A lone tryptophan, set in a loop, is the most distinctive residue of this site on a 2Fe-2S ferredoxin-type domain-containing protein from Betaproteobacteria. The binder is a nanobody, numbered sequentially along its chain. All structures and binding effects here come from computation, not experiment.

Target: MSETAPQPVFRVTLLPGGETFDCAADQPLMLAGLAAGVALPWSCRNGTCRTCISQLLQGRIEHNIPWPGLSAEEKAQGWVLPCVACPRSDVTLQCV

Starting nanobody: QVQLVESGGGLVQAGGSLRLSCAASGFSSSISPMGWYRQAPGKQRELVAAIYARDITYYGDSVKGRFTISRGNAKNTVYLQMNSLSVEDTAVYYCARNDGPEVGLLYAEDVEYWGQGTQVTVSS

Initially, CDR1 meets the target's helix around Q77, CDR2 covers Q55, L57 and W79, and CDR3 forms backbone hydrogen bonds with L57, G59 and I61. Each step modifies the reference, the best design so far, and is compared with it. All substitutions are in the nanobody.

Q: What does S29K/Y52L do?

A: It is predicted to diminish binding sharply. In the reference, CDR1's S29 hydrogen-bonds to target E73, while CDR2's Y52 rests against target Q55 and L57 and hydrogen-bonds to the latter's backbone. The variant cannot be placed reliably, and neither substitution can be blamed alone.

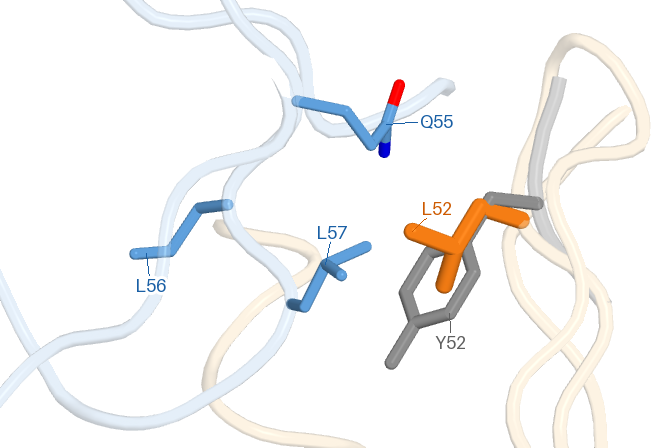
Y52L overlaid on the reference pose, with the old side chain gray, the new one orange and target Q55, L56 and L57 blue. Throughout, dashed lines are the polar contacts of just the one model drawn; the description keeps to bonds found in a majority of the models.

Q: How does Y52N/D110E fare?

A: A much weaker binder is expected. The tyrosine ring goes again, and CDR3's D110, which touches target R60, is lengthened. The new contacts are uncertain.

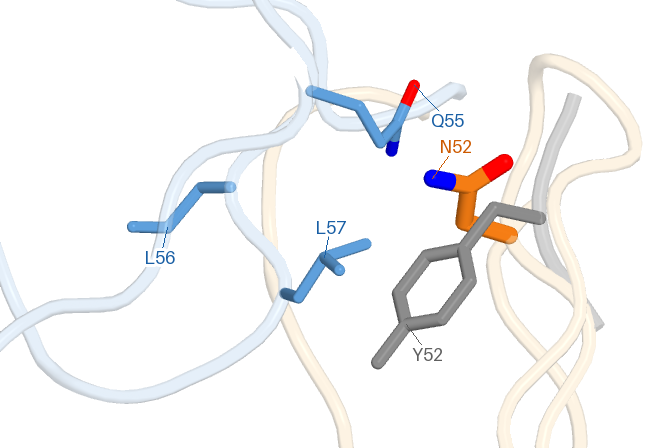
Y52N overlaid on the reference pose, beside target Q55, L56 and L57.

Q: What follows from E102Y in CDR3?

A: It is predicted to boost binding and becomes the reference. Tyrosine keeps glutamate's backbone hydrogen bond and packing with target I61, and adds H63 and K75. The ring probably covers this surface more fully. Nanobody I56 also gains contact with target Q55.

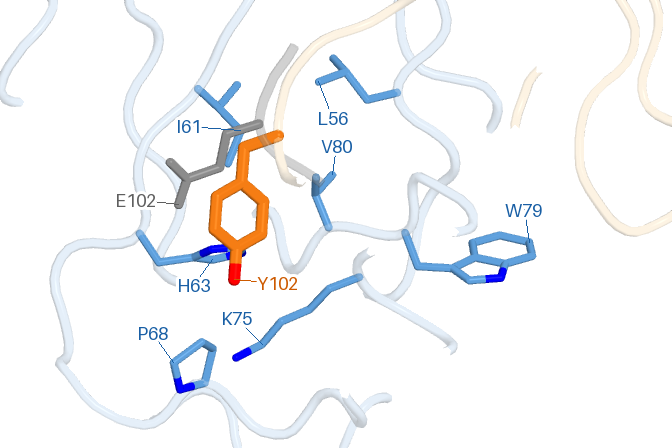
E102Y among target residues including I61, H63 and K75.

Q: What about I31M/Y52V?

A: Binding is predicted to diminish greatly. CDR1's I31 ordinarily lies against target Q77, but this variant has no dependable bound model. All three pairs replacing Y52 fare badly, suggesting that the tyrosine matters, though none isolates it.

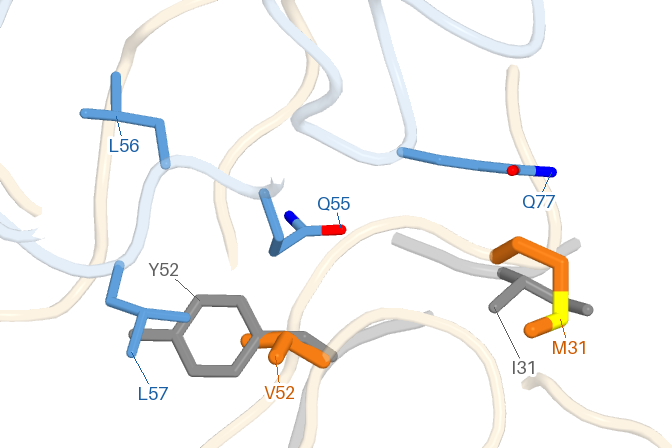
I31M/Y52V overlaid on the reference pose, with target Q55, L56, L57 and Q77.

Q: How does R54V in CDR2 compare?

A: It is expected to be a far weaker binder. Arginine lies against target W79, and valine may be too short to reach that ring, although the variant's placement is unresolved.

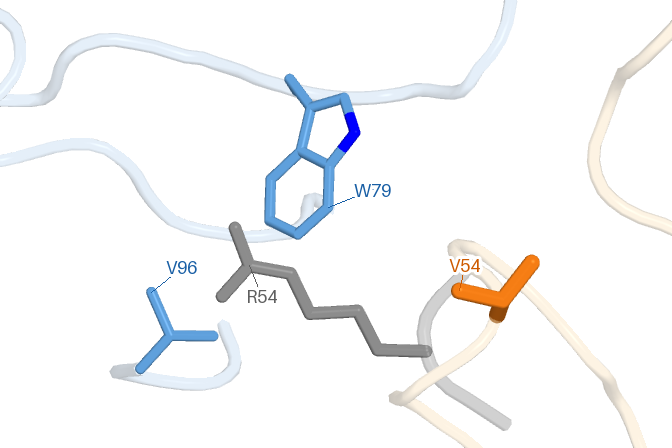
R54V beside target W79 and V96.

Q: What is the effect of L105V in CDR3?

A: This step is predicted to diminish binding substantially. The backbone hydrogen bond to target L57 gives way to one with Q58. Despite some new contacts elsewhere, CDR1 loses contacts with target E73, A76 and Q77. Valine's branching near the backbone may shift how the nanobody sits.

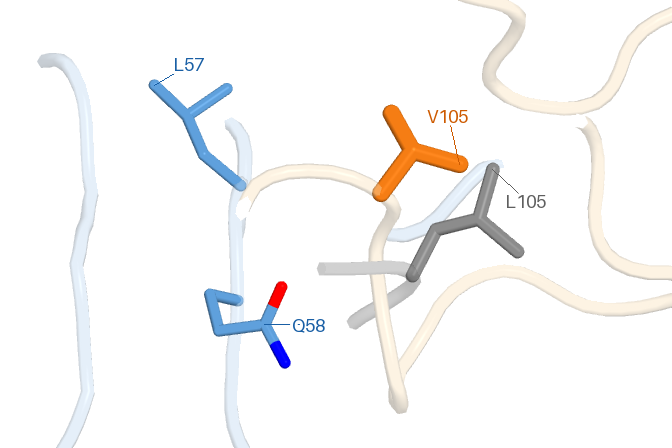
L105V beside target L57 and Q58.

Q: What happens with G100S in CDR3?

A: A stronger binder is expected, and S100 is carried forward. Glycine only grazes target K75, and serine makes no persistent target contact, so the contacts do not explain the gain. Serine might restrain the loop.

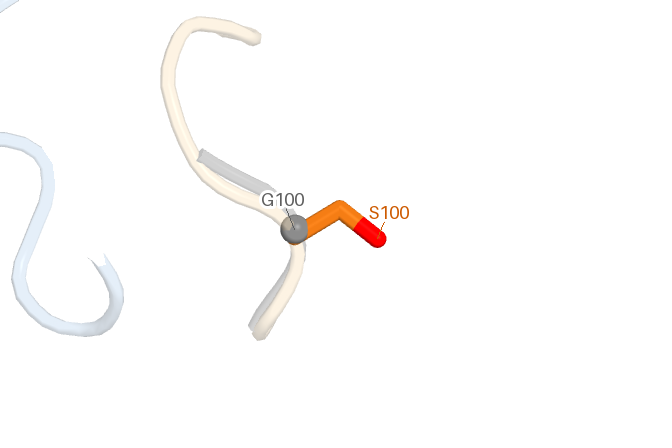
G100S, with no target residue near enough to draw.

Q: How does L106Q in CDR3 fare?

A: It is predicted to diminish binding markedly. Glutamine keeps leucine's backbone pairing with target L57 and its packing with L57 and Q58, even adding a hydrogen bond, while nanobody Y58 loses target L15. The extra bond may not repay the cost of taking a polar amide out of water.

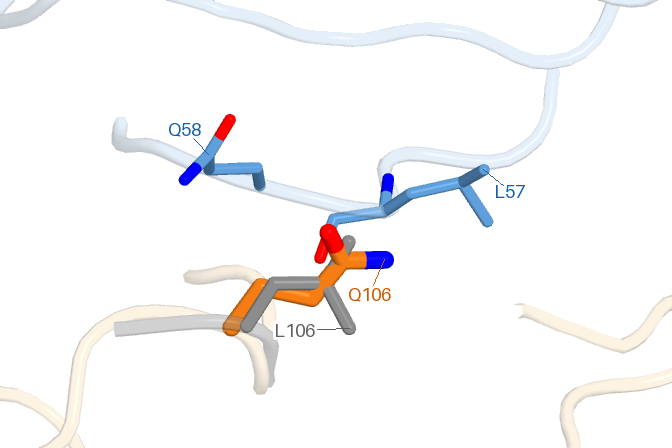
L106Q beside target L57 and Q58.

Q: What does Y102W do?

A: The variant is expected to be a much weaker binder. Tryptophan touches target R60 and I61 but gives up H63, K75 and the backbone bond to I61. Nanobody G104 and L106 lose their backbone bonds too, suggesting that the larger ring displaces CDR3.

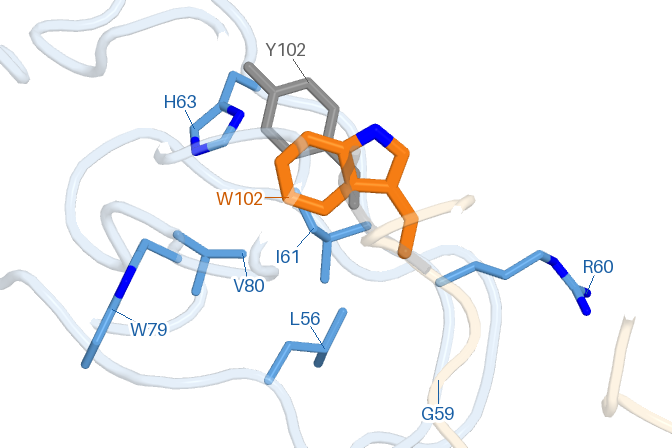
Y102W among target residues including R60, I61 and H63.

Q: What about S100T/L105V?

A: The pair is predicted to diminish binding sharply. Position 100 still lacks a lasting target contact, V105 only brushes target L57, and nanobody L106 loses its backbone bond to that residue. This echoes L105V alone, leaving threonine's share unknown.

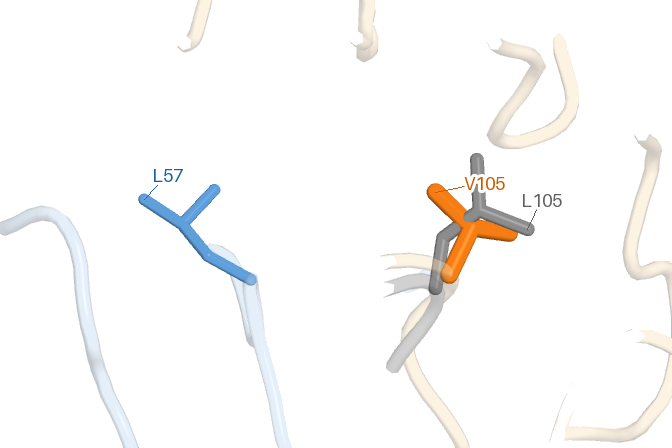
L105V beside target L57.

Q: What follows from S32F in CDR1?

A: A far weaker binder is expected. Serine's hydrogen bond to the backbone of target A76 becomes simple packing. Phenylalanine has no hydroxyl, and its bulk seems a poor exchange for that polar contact.

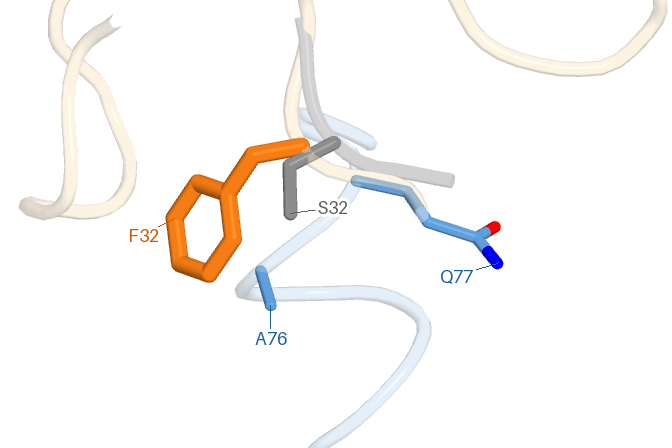
S32F beside target A76 and Q77.

Q: How does V103T in CDR3 compare?

A: Binding is predicted to diminish greatly. Both residues rest against target R60, so the contacts offer no explanation. Since their shapes are similar, exchanging a methyl for a hydroxyl is the likely cost.

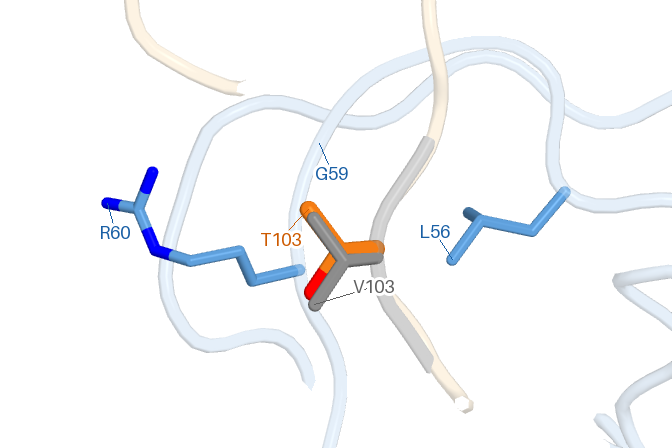
V103T beside target L56, G59 and R60.

Q: What is the effect of P33R/Y107N?

A: Together they are predicted to boost binding, and both enter the reference. In CDR1, arginine keeps proline's contact with target Q77, adds G78 and hydrogen-bonds to the backbone of A76. In CDR3, asparagine retains tyrosine's hydrogen bond and packing with target Q58 but gives up G59. Arginine's reach may help at the helix end, but neither substitution is tested alone.

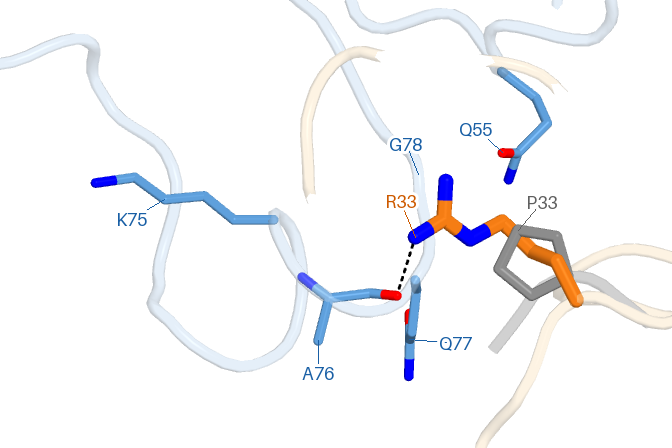
P33R among target residues including A76, Q77 and G78.

Q: What happens with I56Q in CDR2?

A: It is expected to be a much weaker binder. Isoleucine sits against target Q55 and Q94, which glutamine hardly reaches. Nanobody I31 and A53 lose target Q77 and W79 respectively, and nanobody Y52's hydrogen bond moves from target L57 to L56. Nonpolar packing here may position the neighboring contacts.

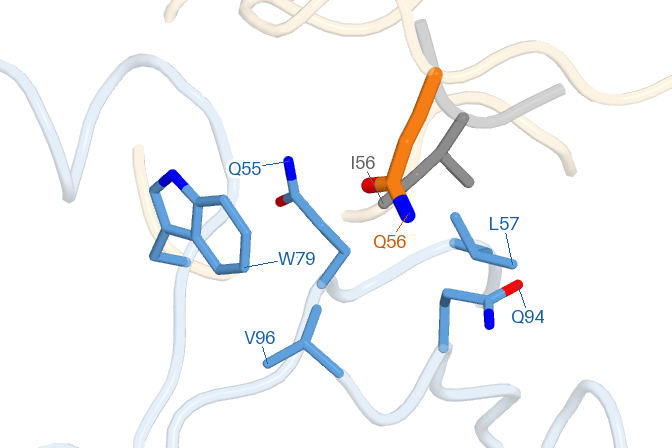
I56Q among target residues including Q55, W79 and Q94.

Q: What does V103I do?

A: Predicted binding is essentially unchanged, so valine stays. Isoleucine keeps the contact with target R60, consistent with a position that accepts either branched, nonpolar side chain.

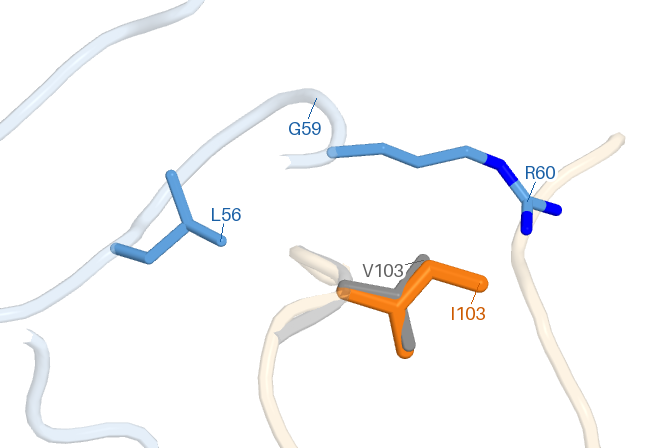
V103I beside target L56, G59 and R60.

Q: How does V103E fare?

A: It is predicted to diminish binding steeply. Despite its opposite charge, glutamate loses target R60 and merely skims G59. With the threonine and isoleucine results, this suggests that the contact depends on nonpolar packing.

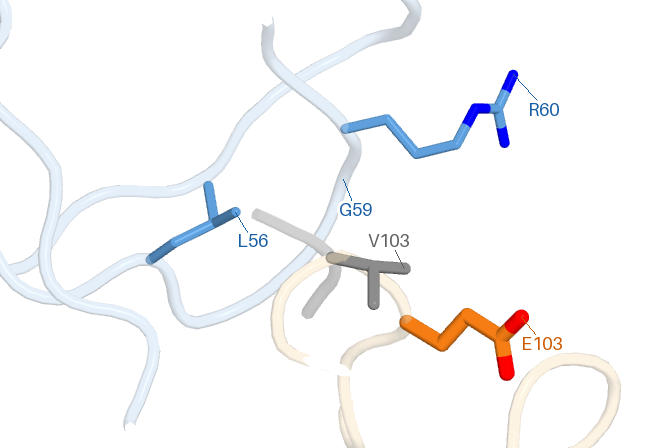
V103E beside target L56, G59 and R60.

Q: What about Y102F?

A: A comparable binder is expected, and the reference keeps tyrosine. Phenylalanine loses target V80 but preserves the backbone bond to I61 and the packing with I61, H63 and K75. Ring size appears to matter more than the hydroxyl.

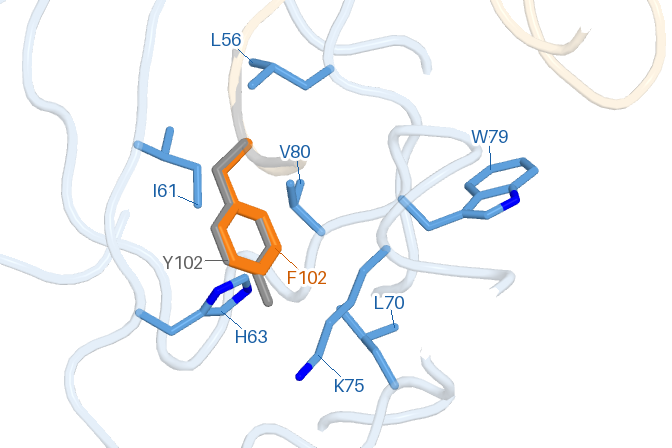
Y102F among target residues including I61, H63, K75 and V80.

The best design overall carries P33R/G100S/E102Y/Y107N. Its interface is modelled with confidence, and it is expected to be a far stronger binder than the start.

Final nanobody: QVQLVESGGGLVQAGGSLRLSCAASGFSSSISRMGWYRQAPGKQRELVAAIYARDITYYGDSVKGRFTISRGNAKNTVYLQMNSLSVEDTAVYYCARNDSPYVGLLNAEDVEYWGQGTQVTVSS

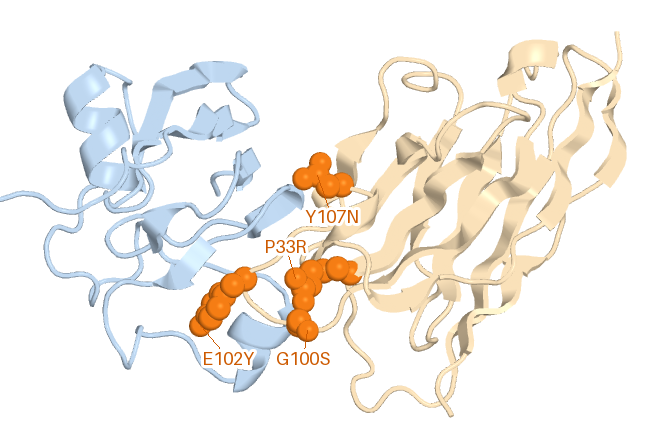
The final complex, with the target pale blue, the nanobody pale orange and side chains that differ from the start as orange spheres.

The predictions favor a CDR3 whose backbone pairs with target I61, G59 and L57 through nanobody positions 102 and 104 to 106. They prefer tyrosine or phenylalanine at 102, valine or isoleucine at 103, leucines at 105 and 106, and serine at 100. In CDR2, they favor a long arginine at 54 against target W79, a nonpolar isoleucine at 56 and probably tyrosine at 52. Nanobody R33 and N107, favored as a pair, offer hydrogen bonds to target A76 and Q58.

On the same evidence, a binder should avoid polar replacements at 56, 103 and 106, valine at 54 or 105, phenylalanine at 32, and a ring as large as tryptophan at 102.